Editing a minibinder against an Obtectomera endonuclease-reverse transcriptase

The target is an endonuclease-reverse transcriptase from Obtectomera.

Target sequence: MELEKQTTTITQNITDTLMRTIDDKIQPLLEENKHLKSEVQTLNRKVKYLEEMNKKNNIILHGVKETENNYAKLFNIITDILQKMNVKIEKYEINKYYRLGKKQDESKIRPILISFTSYQRKAEIMKNKAKMPPKIFLTEDFSKEKLELRKNLQQQLKEEREKGNEAYIKNNKLIVRGKPEAEKRKREISMSPRNIQKQPNSTEGNNLIAPSKMHKTDAFAYMRARSFSLAEKQTQPHKA

Starting binder: MTLEEMIDKLDHPENFTEEEYEKMFEEFAKKYKKADYDDETKNILFDIVFLKLLELEEELAKRKKAKQ

Predicted structure:
């Protein structure tokens, strides 16, 4: 009996020591892993943003016959097409241009990628798509993510319209105006109408709603990172 | 035919012959010339239809090659 208690106590002490040692070794690795995952996620968002910004100024022309035999003649073809759209482009406004893909034995008309130095010029051209010469079509240079987003938005639009809801897309978001009558009728059948106690009686907020208070959404992180005048003082009074 | 109906049909490219492709491309081209591209919904739908037509054209070309 006494020996059995001693053995149990020793076993518990050994177990506790091992668990503490494991925790001491594992916890820093877990924290580092969590930190690294967060950094990777942040870098991935930044890479995606930069890739989108890189493609943002690009357009793709489809259906332009390959009559050029050098880079300079391709430029003339591009500017002639754009001038037919009432857009006069100077050479410095185009960053680069070239045919996409490799020339194949079976000649297909390869599209032309055109990169503008200004988003404003690209946007002007995109607004004038309808002025394209016959059989020439214009698209954006879509990233895989942007294409996937657009396909998802179209699928969601289809699903909502099949439900009978009015829906449209604005700012890369699906906006849905449902038919509350059908949804409301189903809920009312299951509930007495006289039992409406949603007392929203949340009085008007004492707090005048100032949504523009979100100055923390600014790019302060970028300013801090690039500024050596980041000699930011830590002498904020804490006691307030 | 609406752009959405075009997308629905183009989601089934196996159902297209060359003649049906050419008819749909002509109808698309007419809508392309008349559109108001300030409507973001229609602009997205135009882009999707056009990309699907390009994919279908490539698939039809592959079918022709495999037949030869």
């Amino acid at each position: 009996m006494e020996l059995e208690k001693q053995t149990t106590t020793i076993t518990q002490n050994i177990t506790d020591t091992l668990m503490r040692t494991i925790d001491d070794k594992i916890q820093p690795l877990l924290e580092e892993n969590k930190h690294l995952k967060s950094e990777v996620q942040t870098l991935n968002r930044k890479v995606k943003y930069l890739e989108e910004m890189n493609k943002k100024n690009n357009i793709i022309l489809h259906g332009v016959k390959e009559t050029e035999n050098n880079y300079a003649k391709l430029f003339n073809i591009i500017t002639d097409i754009l001038q037919k759209m009432n857009v006069k482009i100077e050479k410095y406004e185009i960053n680069k241009y070239y045919r996409l893909g490799k020339k194949q034995d079976e000649s297909k008309i390869r599209p032309i990628l055109i990169s503008f130095t200004s988003y404003q010029r690209k946007a002007e051209i995109m607004k004038n798509k309808a002025k394209m010469p016959p059989k020439i079509f214009l698209t954006e240079d879509f990233s895989k993510e942007k294409l996937e987003l657009r396909k998802n938005l179209q699928q969601q639009l289809k699903e909502e319209r099949e439900k009978g809801n009015e829906a449209y897309i604005k700012n890369n978001k699906l906006i849905v105006r449902g038919k509350p009558e059908a949804e409301k009728r189903k809920r009312e059948i299951s509930m007495s109408p006289r039992n409406i106690q949603k007392q929203p009686n949340s009085t008007e907020g004492n707090n005048l709603i100032a949504p523009s208070k979100m100055h923390k959404t600014d790019a302060f992180a970028y300013m801090r990172a690039r500024s050596f005048s980041l000699a930011e003082k830590q002498t904020q009074p804490h006691k307030a | 035919m609406t752009l959405e109906e075009m997308i629905d049909k183009l989601d089934h490219p196996e159902n297209f012959t060359e003649e049906e492709y050419e008819k749909m491309f002509e109808e698309f081209a007419k809508k392309y010339k008349k559109a108001d591209y300030d409507d973001e919904t229609k602009n997205i739908l135009f882009d999707i239809v056009f990309l699907k037509l390009l994919e279908l054209e490539e698939e039809l070309a592959k079918r022709k090659k495999a037949k030869q």

All structures and binding effects described here are computed, and none has been measured.

Round 1 makes Lys9→Met in helix 1 of the starting binder, the initial template. Predicted affinity falls sharply. Lys9 has no lasting contact with the target, and the variant cannot be placed reliably, so the contacts leave this loss unexplained.

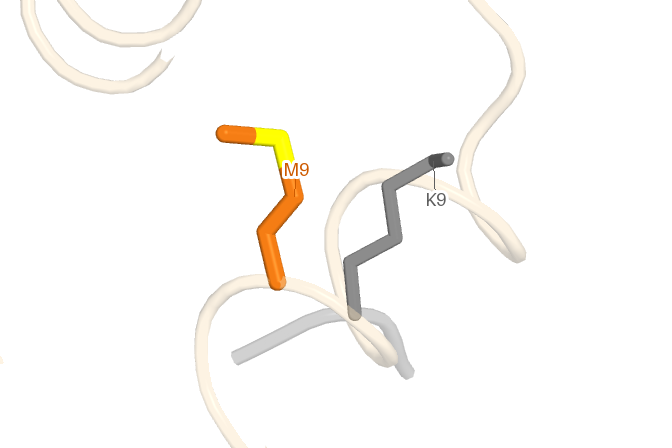
Lys9→Met on the earlier pose, with the old side chain gray and the new orange; target residues, blue in close-ups, are too distant to appear. Each close-up shows one of several predicted models, with close polar atoms joined by dashes; the text counts only contacts that most of the models share.

Round 2 makes Tyr37→Glu in the loop between binder helices 2 and 3. The variant is predicted to bind better and becomes the template. Tyrosine lies against target Lys129 and Ala130, whereas glutamate, in a shifted pose, meets target Lys127. An acid may suit this lysine-rich patch, although it forms no salt bridge here.

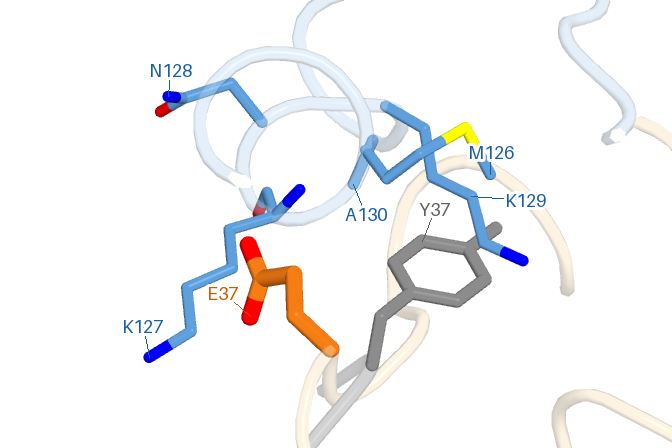
Tyr37→Glu beside target Lys127, Lys129 and Ala130.

Round 3 combines Glu27→Leu, Ala29→Gln and Tyr32→Arg in helix 2, and ranks lower. Position 27 stays off the target, while Gln29 gives up alanine's contact with target Phe137. Arg32 loses tyrosine's hydrogen bond to the target Leu138 backbone and puts positive charge near target Lys129. The binder shifts, and its Lys33 loses hydrogen bonds to the backbone of target Ala130 and Met132. No single edit can be blamed.

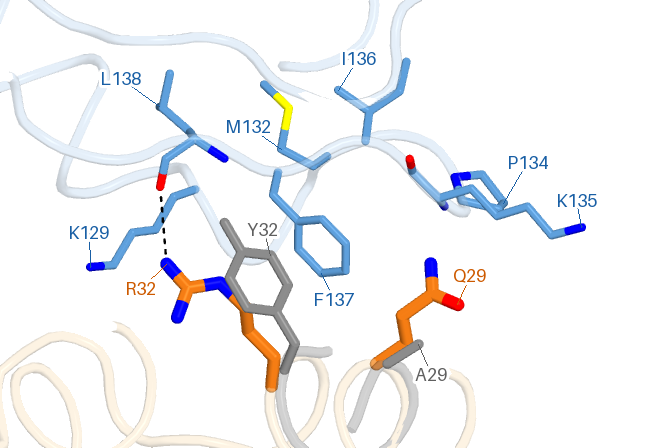
Tyr32→Arg and Ala29→Gln near target Lys129, Pro134, Lys135 and Phe137.

Round 4 tries Tyr32→Phe alone, and predicted affinity is lower. The ring still touches target Lys129, but trades Phe137 for Met132 and cannot hydrogen bond to Leu138. As the pose moves, binder Lys33 loses its bond to target Ala130. Since only a hydroxyl is removed, that group probably helps hold helix 2 in register.

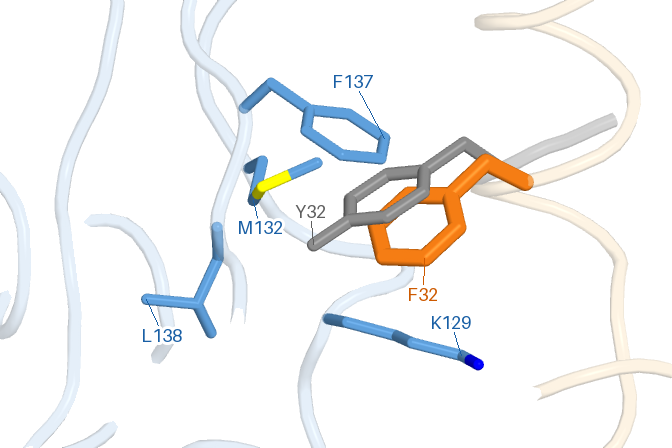
Tyr32→Phe among target Lys129, Met132, Phe137 and Leu138.

Round 5 joins Tyr32→Lys with Thr41→Ser and Ile44→Leu in helix 3. The design is predicted to bind much worse. In the template, Tyr32 and Thr41 bond to the target backbone at Leu138 and Ile169, respectively, and Ile44 rests on target Arg150 and Ile169. Losing the tyrosine is a plausible cause, but no dependable pose emerges and the edits cannot be separated.

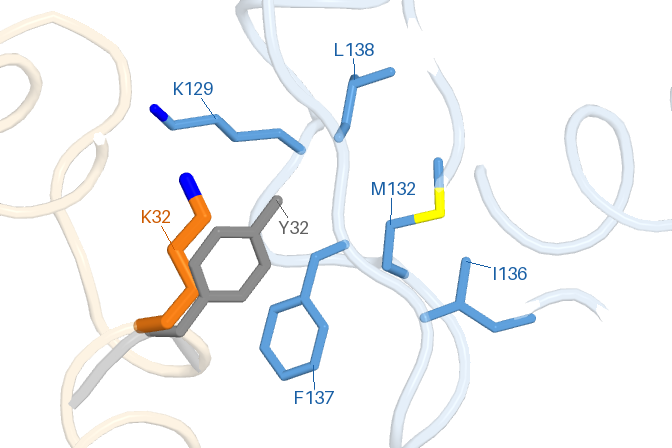
Tyr32→Lys on the earlier pose, with target Lys129, Phe137 and Leu138.

With Ile44→Lys in round 6, predicted affinity falls steeply. The variant's placement is uncertain, but the isoleucine it replaces nestles against target Arg150 and Ile169. A lysine there would presumably spoil the nonpolar packing and repel the arginine.

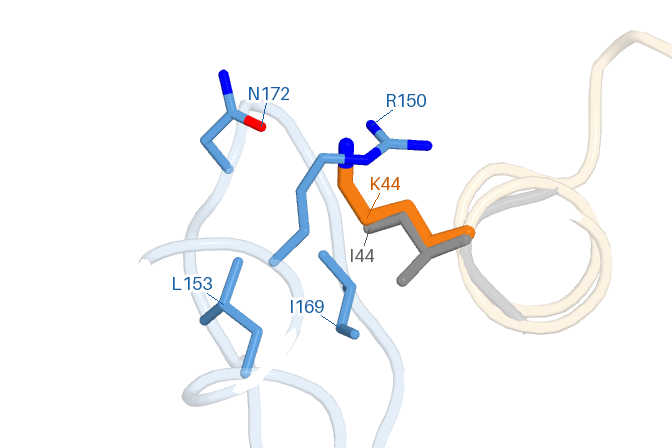
Ile44→Lys on the earlier pose, with target Arg150, Leu153 and Ile169.

Round 7 makes Leu45→Phe in helix 3 and ranks about level, so the template stands. Leucine only grazes target Gln154 and Leu157, while the larger ring settles against them. Binder Glu37 also gains a salt bridge to target Lys129 but nears the like-charged Glu140. Fuller contact brings no evident benefit.

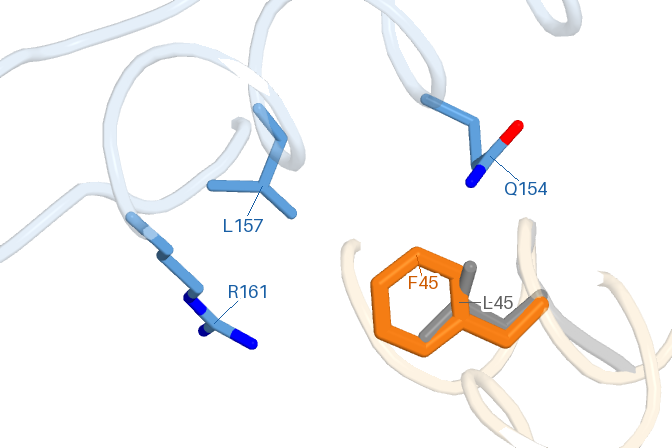
Leu45→Phe beside target Gln154, Leu157 and Arg161.

Round 8 combines Glu37→Pro in the loop with Ile44→Leu and Leu54→Gln in helix 3. Predicted affinity rises, and all three edits enter the template. Pro37 keeps the contact with target Lys127, and position 54 still just brushes target His62. Leu44 retains target Arg150 and Ile169 and adds Leu153 and Gln154, perhaps because leucine branches farther from the backbone. Binder Asp38 gains a salt bridge to target Lys127, while binder Thr41 and Leu51 settle against target Ile169 and Lys151, respectively. The credit belongs to the set.

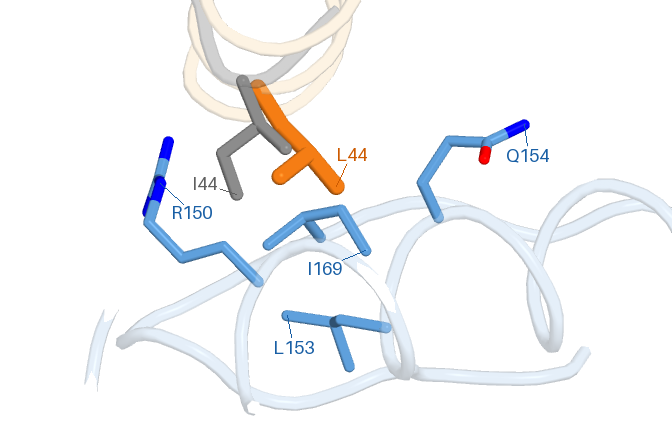
Ile44→Leu among target Arg150, Leu153, Gln154 and Ile169.

Round 9 brings together Lys9→Met, Tyr21→Ala in helix 2, and Pro37→Glu. The result is predicted to bind worse. Positions 9 and 21 remain off the interface. Glu37 pairs with target Lys129 but approaches target Glu140. The binder moves, losing links from its Lys33, Asp38 and Asn43 to target Ala130, Lys127 and Lys129, respectively.

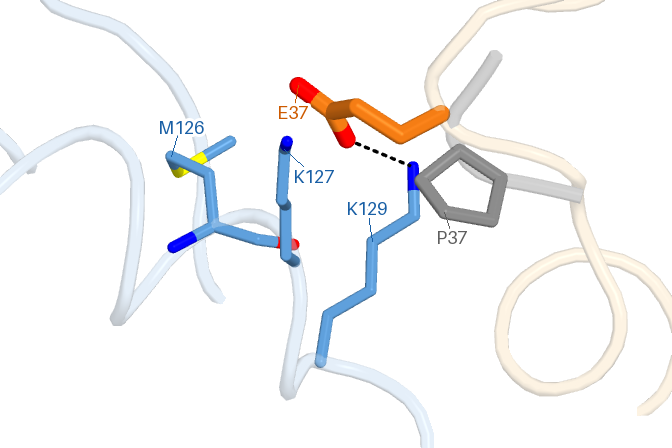
Pro37→Glu near target Met126, Lys127 and Lys129.

Round 10 makes His12→Asn in the loop after helix 1. Predicted affinity is about the same, and the edit is not kept. The pose shifts, but neither side chain engages the target consistently.

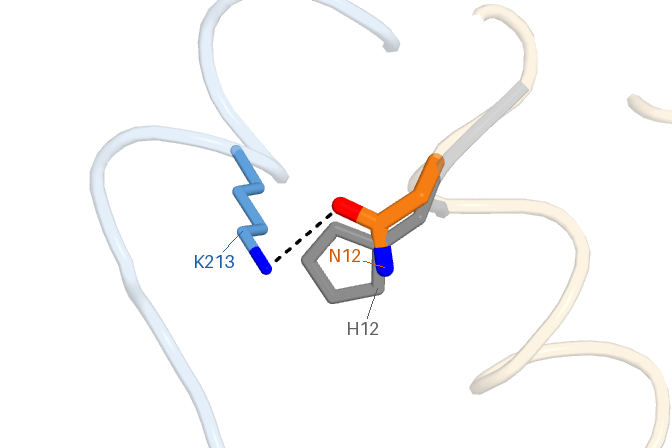
His12→Asn with target Lys213.

Round 11 combines Lys9→Met and Pro37→Glu with Phe46→Leu in helix 3. It ranks alongside the template, which stays. Positions 9 and 46 hold no target contact before or after. Glu37 touches target Met126 and Lys127, and its attraction to Lys129 may be offset by Glu140. Comparison with round 9 casts suspicion on Tyr21→Ala, possibly through the binder's own fold, though Phe46→Leu clouds that inference.

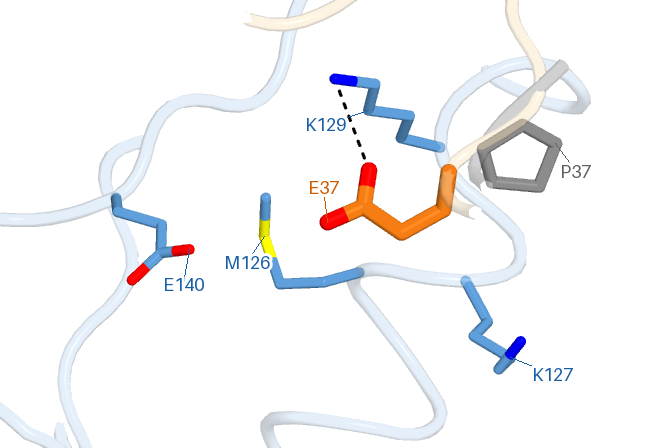
Pro37→Glu with target Met126, Lys127, Lys129 and Glu140.

Round 12 makes Asp38→Asn in the loop, with Leu44→Ile and Glu58→Thr in helix 3. Predicted affinity falls. Neutral Asn38 loses the salt bridge to target Lys127, and Ile44 no longer reaches target Leu153 and Gln154, while Thr58 gains a hydrogen bond to target Lys108. Both losses undo gains from round 8, and either could matter.

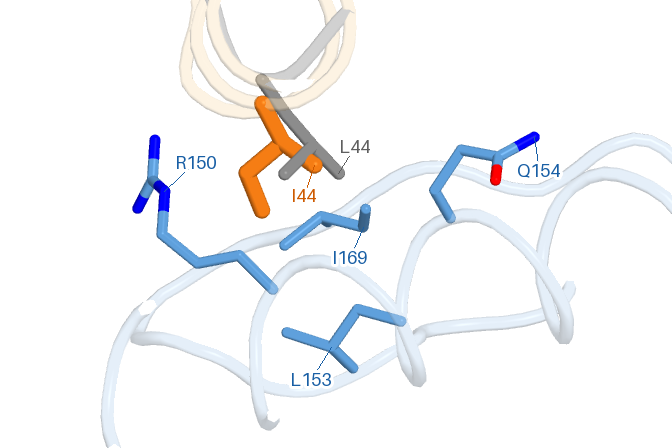
Leu44→Ile among target Arg150, Leu153, Gln154 and Ile169.

Phe28→Gln, in helix 2, is the edit of round 13, and the variant ranks lower. Phenylalanine leans on target Phe137, a contact that polar glutamine does not maintain. The pose changes, and binder Lys33, Glu40 and Asn43 lose hydrogen bonds to the target. The aromatic contact therefore seems to steady the wider interface.

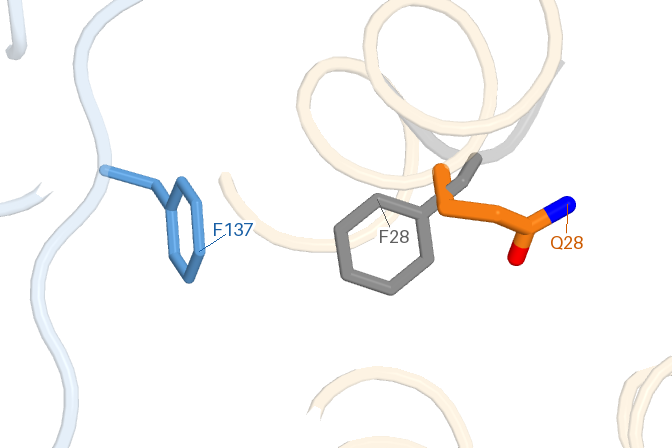
Phe28→Gln beside target Phe137.

Round 14 applies Lys9→Met alone to the current template. Predicted affinity is essentially unchanged, and lysine stays. Neither residue has a stable partner on the target. The contrast with round 1 warns that one edit can fare differently in different backgrounds.

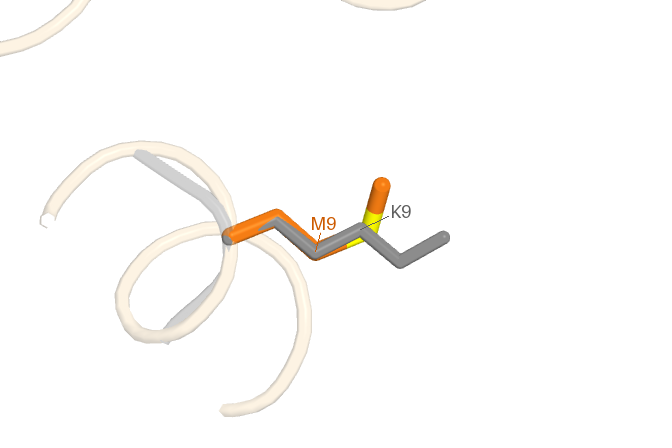
Lys9→Met, with no target residue near enough to draw.

Round 15 tries Pro37→Phe, which is predicted to bind about equally well and is not adopted. The ring leaves target Lys127 for Lys129 and Ala130, as used by the original tyrosine, and binder Asp38 loses its salt bridge. Either the new packing compensates or that bridge contributes little.

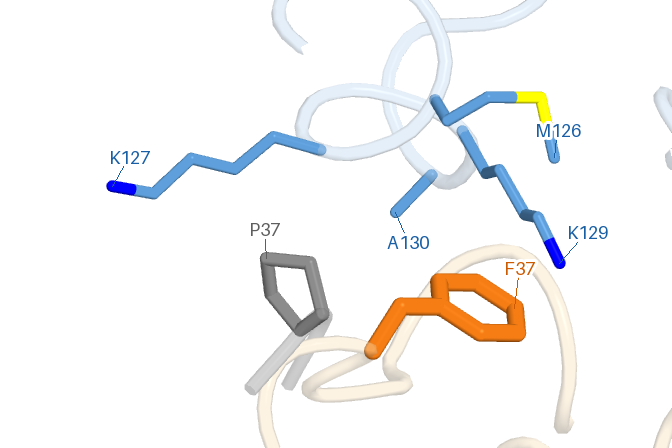
Pro37→Phe near target Lys127, Lys129 and Ala130.

In round 16, Asp11→Asn in helix 1 leaves the ranking much as it was, and the template is retained. Aspartate only skims target Lys158, and asparagine has no persistent contact, so this charge appears dispensable.

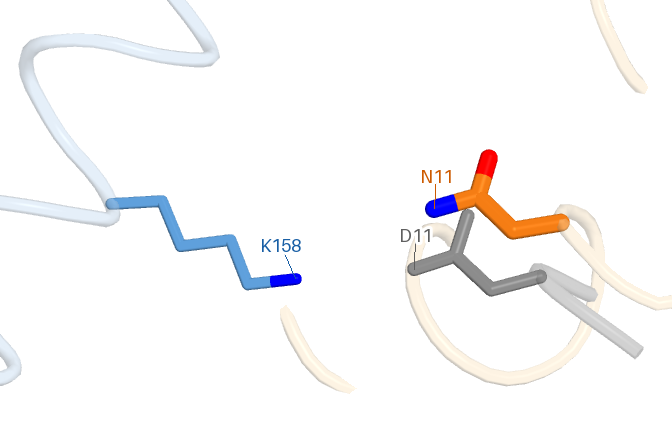
Asp11→Asn beside target Lys158.

Round 17 makes Glu40→Arg in helix 3. Predicted affinity is far lower. Glutamate lies along target Ile169 and Lys170 and hydrogen bonds to the backbone of Asn171 and Asn172. Arginine, a donor rather than an acceptor, instead meets target Glu140 and Phe142, close to the like-charged Lys122. In the displaced binder, Asp8 loses its salt bridge to target Lys158, and binder Lys33 loses its backbone partners. The carboxylate probably acts as an anchor.

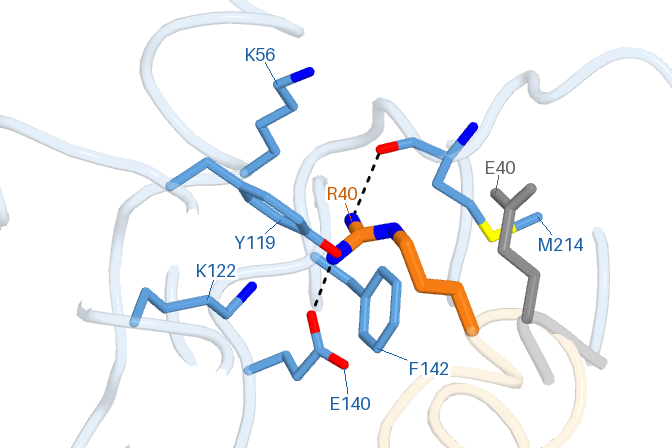
Glu40→Arg with target Lys122, Glu140 and Phe142.

Round 18 makes Glu4→Arg in helix 1, and the design is predicted to bind worse. A salt bridge with target Arg161 gives way to neighboring positive charges. Repulsion may drive the accompanying shift, in which binder Lys33 and Glu40 lose their bonds to target Ala130 and Asn172, respectively.

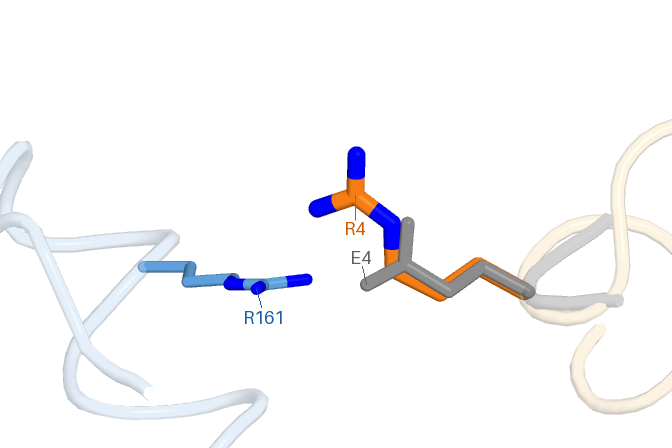
Glu4→Arg beside target Arg161.

The best design overall is the template from round 8. It differs from the start by Tyr37→Pro, Ile44→Leu and Leu54→Gln, and has higher predicted affinity and a confidently modelled interface.

Final binder: MTLEEMIDKLDHPENFTEEEYEKMFEEFAKKYKKADPDDETKNLLFDIVFLKLQELEEELAKRKKAKQ

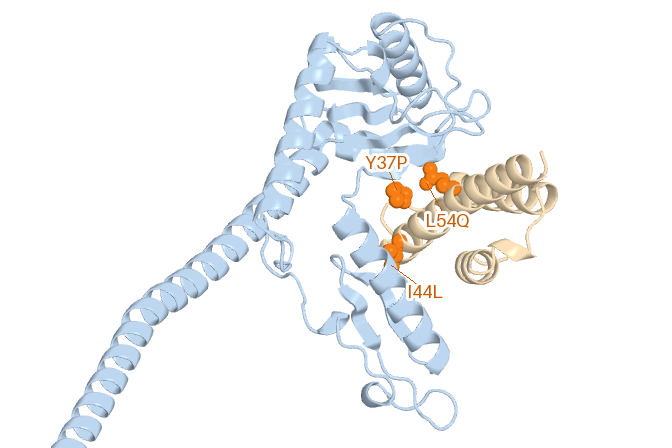
The final complex, with the target pale blue, the binder pale orange and side chains that differ from the start as orange spheres.

The predictions favor a binder that surrounds target Phe137 with nonpolar side chains, here Phe25, Phe28, Ala29, Tyr32 and Phe50. Single edits support phenylalanine at 28 and tyrosine, with its hydroxyl, at 32. In helix 3 they favor glutamate at 40, facing the target backbone at Asn171 and Asn172, and an aliphatic residue at 44. Leucine looks preferable there, though it is only tested alongside other edits.

An acid at binder position 4 suits target Arg161. Binder Asp8 and Asp47 likewise pair with target Lys158 and Arg150, and binder Lys33 and Thr41 bond to the target backbone, but these are not tested individually. Binder position 37 appears to accept several kinds of side chain, and positions 11, 12 and 45 tolerate the edits tried. The predictions argue against positive charge at binder positions 4, 40 and 44, and probably 32, and against giving up the aromatic contacts with target Phe137.